Interviewer: The target is a DUF3846 domain-containing protein, possibly just one domain of it: MDSWTNGAEGPLKTSAPRKQRGATMADRVSVSISIGGRLPAELLDELVEKANAQNLSTEWDGEPFTTTDLPDGEPLVLQGHEIANGKIDEIEDFCCTNDLPFWRWSGGAPGSFPAEIVLWKGEGERRAFTADENGQPVLTSDEAKEITSLDDLREHFATGAYLPPPFMIVPPTTG

The starting nanobody, numbered sequentially like the target, is: QVQLQESGGGLVQPGGSLRLSCAASGTIGLGYLVGWYRQAPGKERELVASITSADLTRYAESVEGRFTISRDNVKNTLYLQMNSLKPEDTAMYYCRDLFHDSWGQGTQVTVSS

Predicted starting complex, target first:
């Protein structure tokens, strides 16, 4: 299966009012999440379970995520196709609960919702941005009204293109 | 999937410079996060540098101050300027788009007198 969706298979069909796309009532889109920070080793199995429950893996169309797929010096990137409404709330909530910064992108569904970035830097509130299909933040017209300088503009794009710190497992200390 | 093609590798003397380029396919551009990796003989592949769509960069300690990553979002091309090259920089260099999960074929850099 290709890693991208052809727009010609869009949701709109002829006059049948009860026709629904796919097997559910949800638009299904691609999702990518980059996770950083320090995760206690005892919580790794929970992360693996949640990722697999949401059909995320370290490759588009890849094998289920396992501990052999952990990055070295980089964020942990988990990706999946056909995610209902682009929502992976259980992973994002897990990250916030365990102080793991993240950057998540979800693809748009024409006529329903745009591509979106949601990020959390490890403190404060999550931030959301409209995005393109390459994971780049965009500036909407309403957001442009708040831009008063080149620095404001640079900050908008720098925030939306947030790069989480490397992901690492905190091993047990020797006793 | 994005298709990536590296160029610019070659043989250079210690202290020399090279500029690597990586061109993405014309219909799918570079993703949010892209980078250069290298693999020396007998070593594991390692991150050299990465850059976001907003030019936020990260460098391996071994190359910081000598290498500069950059990207051109209009041309969908990723660059690596390598200065003050050392024999230990000898490796196959790969372009990677982490967002699209794609690798280039690699370009050889050899630093030898």
């Amino acid at each position: 299966m290709d890693s991208w969706t052809n727009g010609a298979e869009g949701p709109l069909k002829t006059s049948a009012p009860r026709k629904q796309r796919g097997a559910t009532m949800a638009d299904r889109v691609s999702v990518s999440i980059s996770i950083g920070g320090r995760l206690p080793a005892e919580l790794l199995d929970e992360l693996v379970e949640k990722a697999n429950a949401q059909n995320l893996s370290t490759e588009w169309d890849g094998e289920p995520f396992t501990t052999t797929d952990l990055p070295d010096g980089e964020p942990l990137v988990l990706q999946g196709h056909e995610i209902a409404n682009g929502k992976i709330d259980e992973i994002e909530d897990f990250c916030c609960t365990n102080d793991l910064p993240f950057w998540r992108w979800s693809g748009g569904a024409p006529g329903s919702f745009p591509a979106e970035i949601v990020l959390w830097k490890g403190e404060g509130e999550r931030r959301a941005f409209t995005a393109d299909e390459n994971g780049q933040p965009v500036l909407t017209s309403d957001e442009a009204k708040e831009i008063t300088s080149l620095d404001d503009l640079r900050e908008h794009f720098a925030t939306g293109a947030y790069l989480p710190p490397p992901f690492m497992i905190v091993p047990p200390t020797t006793g | 999937q994005v298709q990536l093609q590296e160029s610019g590798g070659g043989l250079v003397q210690p202290g020399g410079s090279l500029r690597l380029s990586c061109a993405a396919s014309g219909t799918i551009g570079l993703g949010y996060l892209v980078g250069w990796y290298r693999q020396a003989p007998g070593k594991e592949r390692e991150l050299v540098a990465s850059i976001t769509s907003a030019d936020l960069t990260r460098y391996a300690e071994s190359v910081e101050g000598r290498f500069t990553i950059s990207r051109d979002n209009v041309k969908n091309t990723l660059y690596l300027q390598m200065n003050s090259l050392k024999p230990e920089d000898t490796a196959m260099y790969y372009c990677r788009d982490l967002f699209h999960d794609s690798w280039g074929q690699g370009t050889q850099v050899t630093v030898s007198s």

Designer: All structures and binding outcomes here are computational predictions, with no experimental measurements behind them.

Interviewer: Is the variant with G31K in CDR1 and T52W in CDR2 predicted to be a poorer binder than the starting design?

Designer: Yes, far poorer. The binder's Gly31 only grazes target Asn134, while its Thr52 rests against target Leu163. With both enlarged, no reliable binding pose emerges. Crowding is plausible, but either mutation could be responsible.

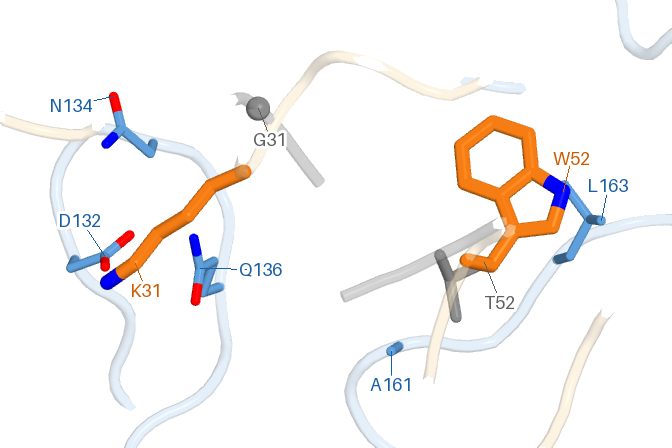
G31K and T52W overlaid on the earlier design's pose near target Asn134 and Leu163, with old side chains gray, new ones orange and target residues blue. Throughout, dashed lines are the polar contacts of just the one model drawn; the text follows the consensus of the predictions, so the two can differ.

Interviewer: I need a binder at least as good as the running best. Does F99M with D101Y, both in CDR3, clear that bar?

Designer: No, it is predicted to fall far short. The binder's Phe99 packs against target Trp103, Trp105, Asn134 and Gly135, and its backbone hydrogen-bonds to Trp60 and Gln79. Methionine keeps only the Trp105 and Asn134 contacts. Tyr101 leans on target Trp60 instead of Glu59, and binder Tyr32 loses its packing on target Tyr162. I suspect the missing phenylalanine ring, though the mutations come together.

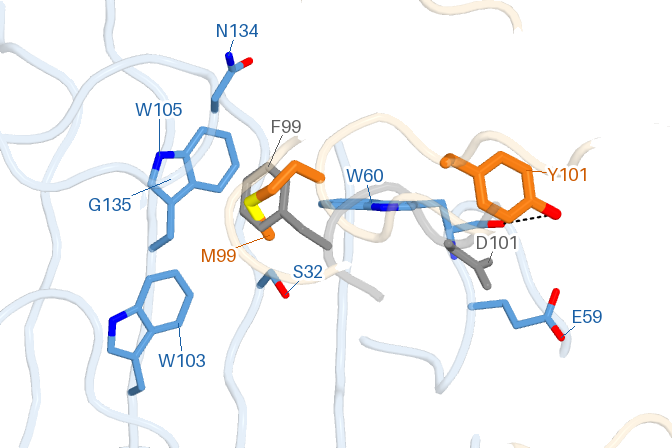
F99M and D101Y with target Glu59, Trp60, Trp103 and Trp105.

Interviewer: How does T52P compare with the running best in predicted affinity?

Designer: It falls far below. The threonine that touches target Leu163 is gone, and the model cannot settle on a pose. Proline is small, so bulk is an unlikely cause; its rigid ring and missing backbone NH may distort CDR2.

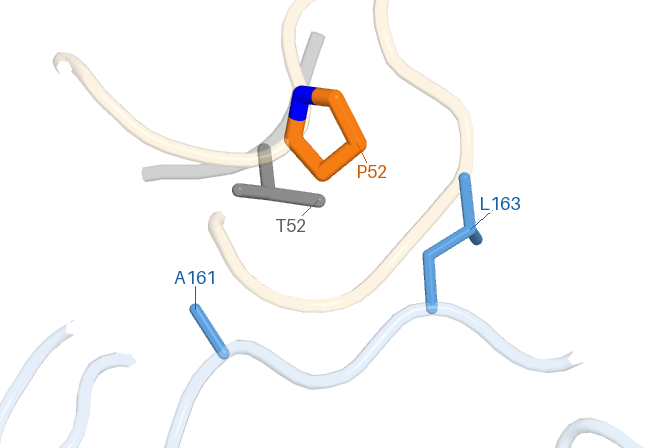
T52P with target Ala161 and Leu163.

Interviewer: Is G29S, in CDR1, expected to be a poorer binder?

Designer: No, a better one, and it becomes the running best. Glycine and serine both just brush target Asn134, so the contacts don't explain the gain. Serine may steady the loop, since it allows fewer backbone conformations.

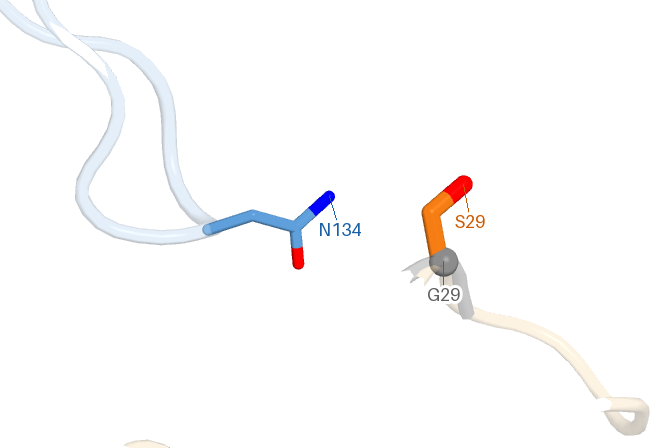
G29S beside target Asn134.

Interviewer: Does L98I with F99I, in CDR3, at least match that new running best?

Designer: No, its predicted binding is far weaker. The binder's Ile98 keeps the backbone hydrogen bond to target Gln79 and adds packing on Val77. Ile99, however, loses its own bond to Gln79 and its contacts with Trp105 and Gly135. A short, branched side chain probably cannot cover the tryptophans as a flat ring does, though this pair doesn't isolate that effect.

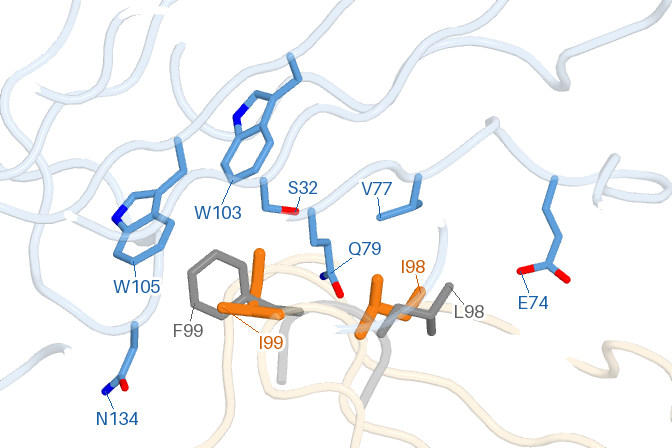
L98I and F99I with target Val77, Gln79, Trp103 and Trp105.

Interviewer: Where does D101T alone stand in predicted affinity?

Designer: It matches the running best closely, so Asp101 stays. That aspartate sits near the like charge of target Glu59, but also hydrogen-bonds to the Trp60 backbone. Threonine still packs on both, shedding the repulsion and the bond, which may cancel out. Binder Arg58 also slips off target Pro166 without evident cost.

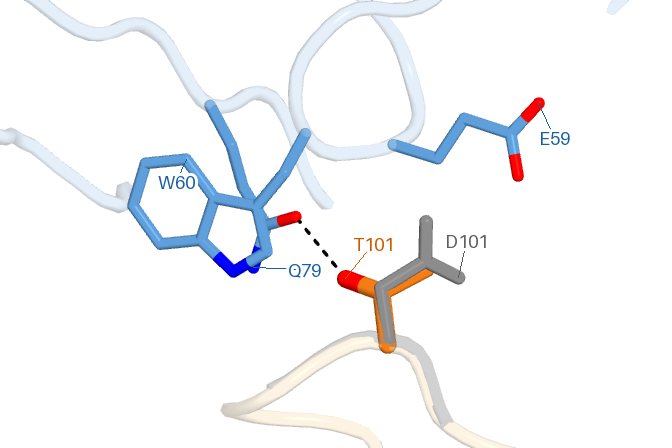
D101T with target Glu59 and Trp60.

Interviewer: Is I28W with Y32M, both in CDR1, a poorer binder in the model?

Designer: Yes, poorer. The binder's Ile28 hardly reaches target Asn134, and tryptophan finds no lasting contact. Its Tyr32 packs on target Trp103, Gly135 and Ala161, pairs backbones with Asn134, and hydrogen-bonds to the Tyr162 backbone. Methionine retains the packing and pairing and adds Gln136, but loses the Tyr162 bond. Binder residues 52, 58 and 98 also lose contacts. The missing hydroxyl may matter, though Trp28 could contribute.

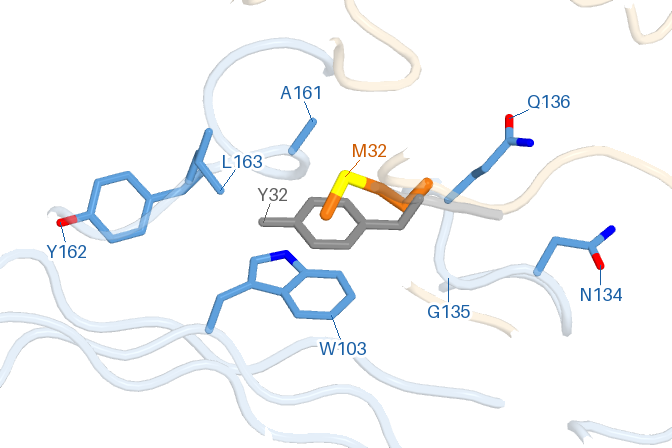
Y32M with target Trp103, Asn134, Ala161 and Tyr162.

Interviewer: Does L33Y, also in CDR1, meet the standard of the running best?

Designer: No, it is predicted to fall short. Leucine and tyrosine both pack on target Leu163. Binder Arg58 loses target Pro166, but that also happens harmlessly with D101T, so the contacts leave this unexplained. Perhaps a compact aliphatic side chain fits Leu163 better than a larger, polar-tipped ring.

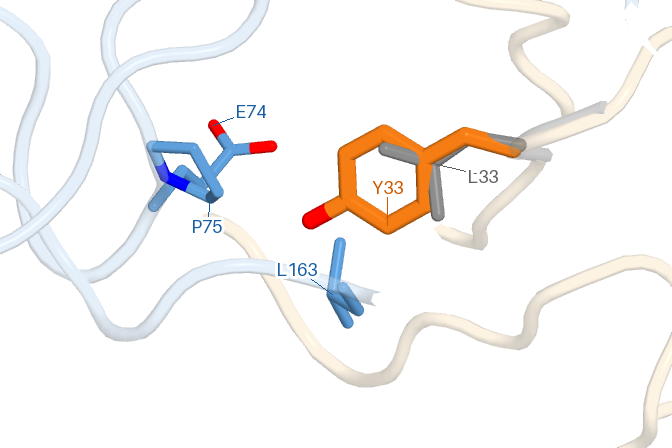
L33Y with target Glu74, Pro75 and Leu163.

Interviewer: How does T52Y, in CDR2, compare in expected affinity?

Designer: It falls far below the running best, with no dependable pose replacing the threonine's fit against target Leu163. Tyrosine and proline each disrupt binding alone in the model, as does the pair containing tryptophan. I infer that this position needs both a small side chain and an ordinary backbone.

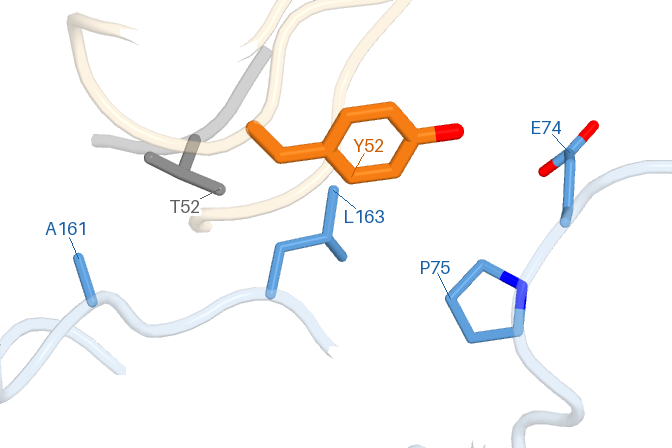
T52Y with target Glu74, Pro75, Ala161 and Leu163.

Interviewer: Is Y32F in CDR1 with R58S in CDR2 predicted to bind more poorly?

Designer: Yes, much more poorly, and the pose becomes uncertain. Phenylalanine lacks the hydroxyl that binder Tyr32 can offer the target's Tyr162 backbone. The binder's Arg58 lies along target Leu163, Pro165 and Pro166 and hydrogen-bonds to the Pro164 backbone, a reach serine cannot match. Either loss could be decisive.

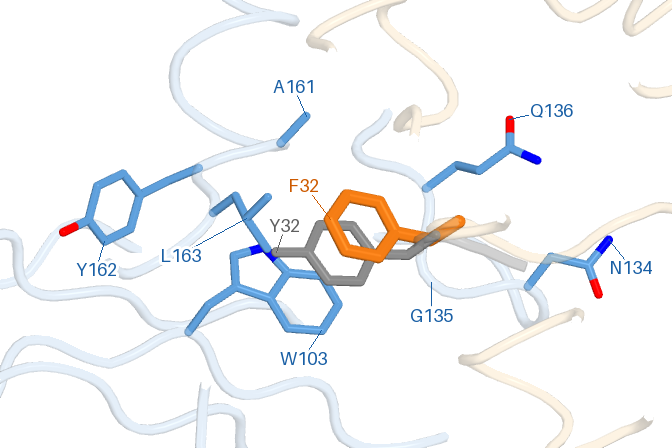
Y32F with target Trp103, Ala161 and Tyr162.

Interviewer: Does F99I with H100F, in CDR3, clear the bar?

Designer: No, the prediction puts it far short, without a trustworthy pose. The binder gives up the Phe99 ring against target Trp103 and Trp105, and phenylalanine's side chain cannot reproduce the hydrogen bond from His100 to target Asn134. Every variant replacing Phe99 fares badly, although each carries a second mutation.

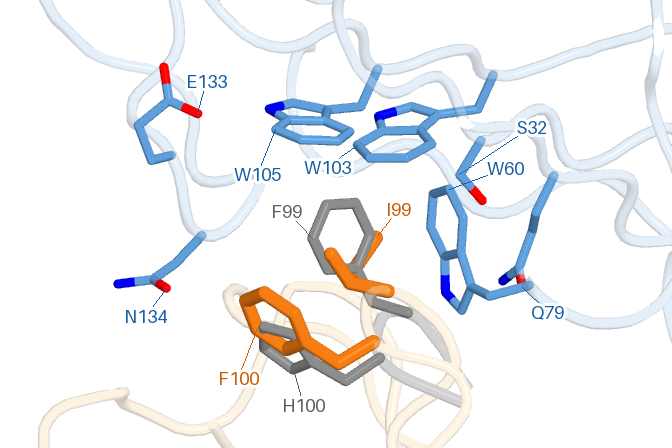
F99I and H100F with target Trp103, Trp105 and Asn134.

Interviewer: How does Y32L by itself compare in predicted affinity?

Designer: It falls far below the running best. Leucine preserves the packing on target Trp103, Gly135 and Ala161 and the backbone pairing with Asn134, but loses the bond to Tyr162. Binder Thr52 also leaves target Leu163, and Leu98 loses its bond to target Gln79. This single mutation suggests that hydrophobic packing is insufficient here: tyrosine's shape and hydroxyl may help seat the other loops.

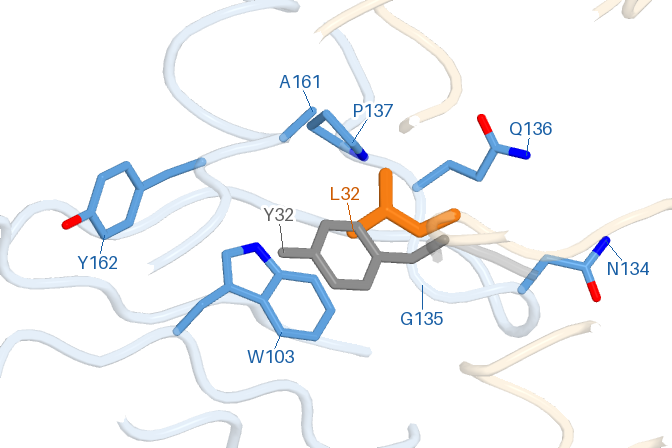
Y32L with target Trp103, Gly135, Ala161 and Tyr162.

Interviewer: Is L56S, in CDR2, expected to be a poorer binder?

Designer: No, an equivalent one, and it is not carried forward. The binder's Leu56 only skims target Ala158, Ala161, Tyr162 and Leu163, and serine makes no persistent contact. Such glancing contacts apparently contribute little.

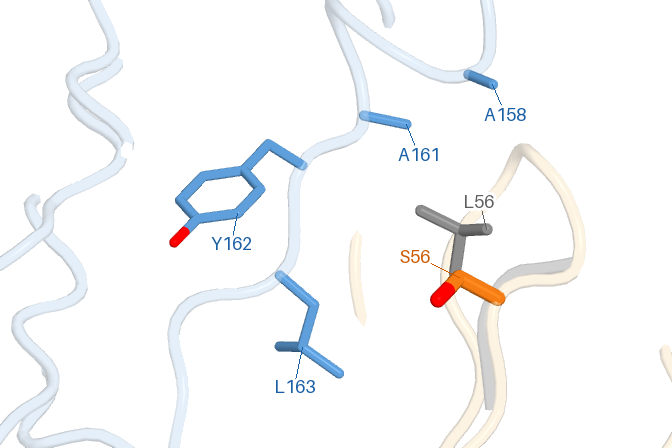
L56S with target Ala158, Ala161, Tyr162 and Leu163.

Interviewer: Is R58Y in CDR2 with D101K in CDR3 at least as good as the running best?

Designer: No, it is predicted to fall short. Lys101 hydrogen-bonds to the target's Thr58 backbone and packs on Trp60, Val77 and Gln79, while binder Arg96 gains a salt bridge with target Glu59. But Tyr58 scarcely touches target Leu163, abandoning arginine's contacts with the prolines, and binder Leu98 loses its Gln79 bond. The losses seem to outweigh the improved charge pairing; lysine's own effect remains unknown.

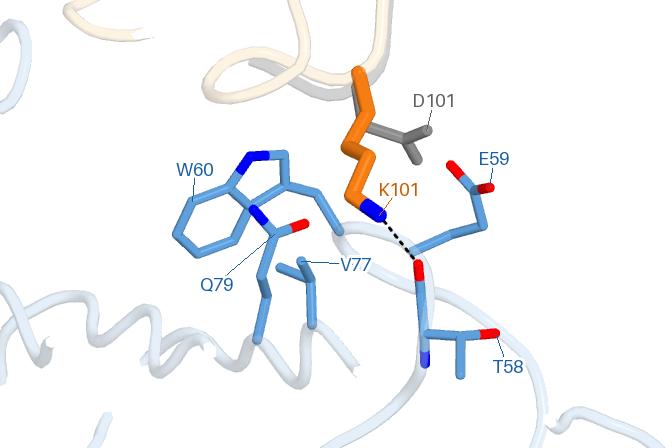
D101K with target Thr58, Glu59, Trp60, Val77 and Gln79.

Interviewer: How does L30F in CDR1 with L98I in CDR3 compare in predicted affinity?

Designer: It outperforms the running best, and both mutations are kept. Phe30, like leucine, only brushes target Asn134 and Gln136. Ile98 loses the backbone bond to target Gln79, while binder His100 gains packing on Asn134. These contacts hardly explain the gain, and neither mutation can take sole credit. The result does make F99I the likelier culprit in the earlier pair containing L98I.

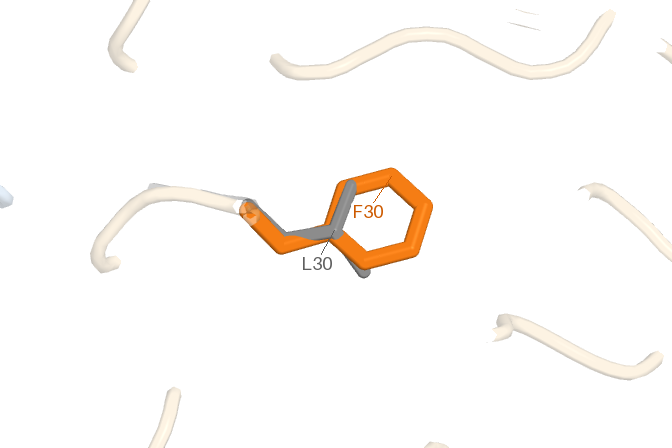
L30F, with no target residue close enough to be drawn.

Interviewer: Is S53W in CDR2 with H100M in CDR3 predicted to be a poorer binder?

Designer: Yes, far poorer. Tryptophan packs on target Gln136 just as serine does, finding no new partner for its bulk. Methionine still touches target Asn134 but loses histidine's hydrogen bond. That polar contact may be important, although a poorly accommodated Trp53 could also be responsible.

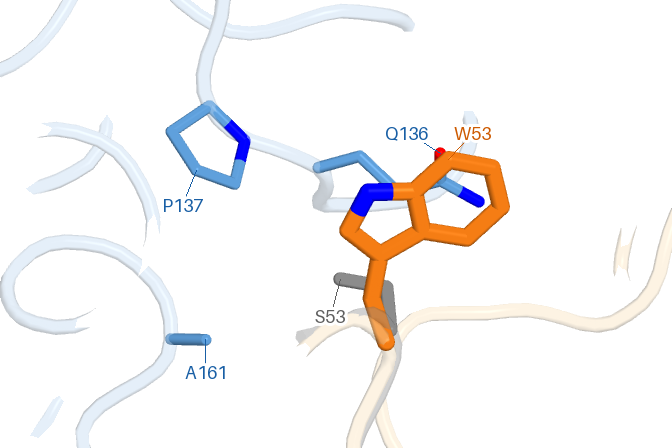
S53W with target Gln136, Pro137 and Ala161.

Interviewer: Does D55G in CDR2 with D101S in CDR3 clear the bar?

Designer: Yes, it is predicted to surpass the running best, and both are kept. Binder position 55 has no stable target contact either way. Asp101 now offers only a like charge near target Glu59, whereas serine packs on Glu59 and Trp60. Relieved repulsion is plausible, but D101T earlier removes that charge without a gain, in a design where aspartate still has a hydrogen bond to lose. Gly55 could also help by reshaping its loop.

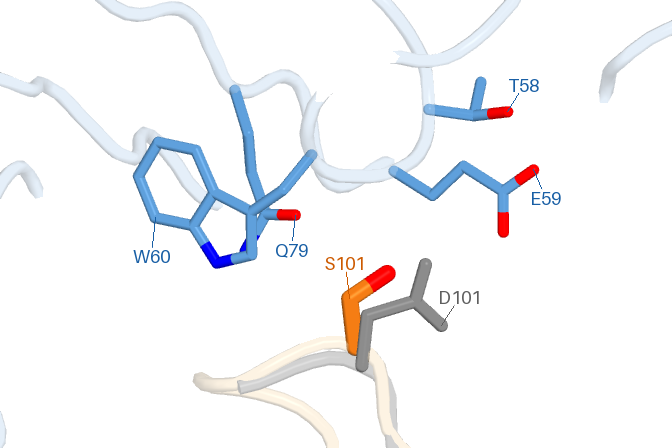
D101S with target Glu59 and Trp60.

Interviewer: How does Y32W in CDR1 with R58L in CDR2 compare in predicted affinity?

Designer: It falls far below the running best, with no convincing pose. Tryptophan is bulkier than Tyr32 and lacks its hydroxyl for the target's Tyr162 backbone. Leucine cannot replace Arg58's hydrogen bonds to the target's Leu163 and Pro164 backbones. The two effects cannot be separated.

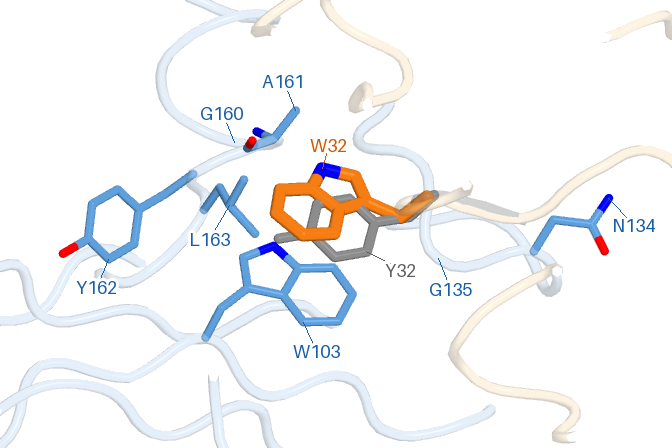
Y32W overlaid on the earlier design's pose, with target Trp103, Ala161 and Tyr162.

Interviewer: Which design is best overall?

Designer: The one carrying G29S, L30F, D55G, L98I and D101S. It is predicted to bind far better than the start, with a confidently modelled interface in which its Ser29 now hydrogen-bonds to target Asn134. Its sequence is: QVQLQESGGGLVQPGGSLRLSCAASGTISFGYLVGWYRQAPGKERELVASITSAGLTRYAESVEGRFTISRDNVKNTLYLQMNSLKPEDTAMYYCRDIFHSSWGQGTQVTVSS

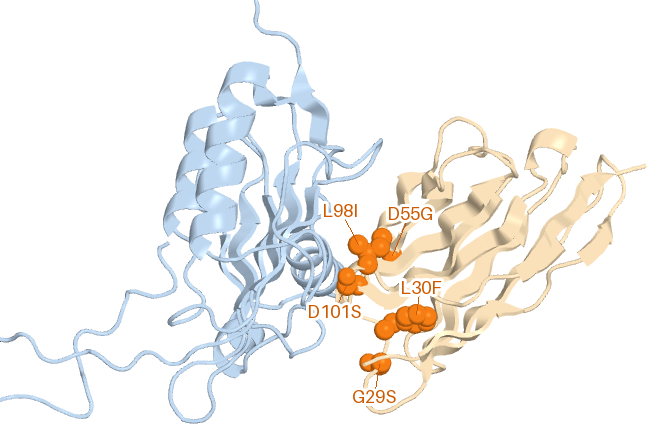
The final complex, with the target pale blue, the binder pale orange and side chains that differ from the start as orange spheres.

Interviewer: What does this target want from a binder?

Designer: The predictions favor two aromatic anchors: binder Tyr32, packing on target Trp103 and bonding to the Tyr162 backbone, and Phe99, against target Trp103 and Trp105. Around target Leu163, they favor compact Leu33 and Thr52, plus Arg58's long reach to backbone oxygens. Binder His100 and Ser29 supply polar partners for target Asn134, and Ser53 rests on Gln136. Framework Tyr37 and Leu47 contact target Glu74, though neither is varied. Evidence for Phe99, Arg58, His100 and Ser53 comes only from paired mutations.

The predicted gains come from changes around this core, including a small, neutral residue at binder position 101 beside target Glu59. The predictions argue against replacing the anchors, putting rings at 52, enlarging 33, or trading the hydrogen bonds at 32, 58 and 100 for hydrophobic packing alone.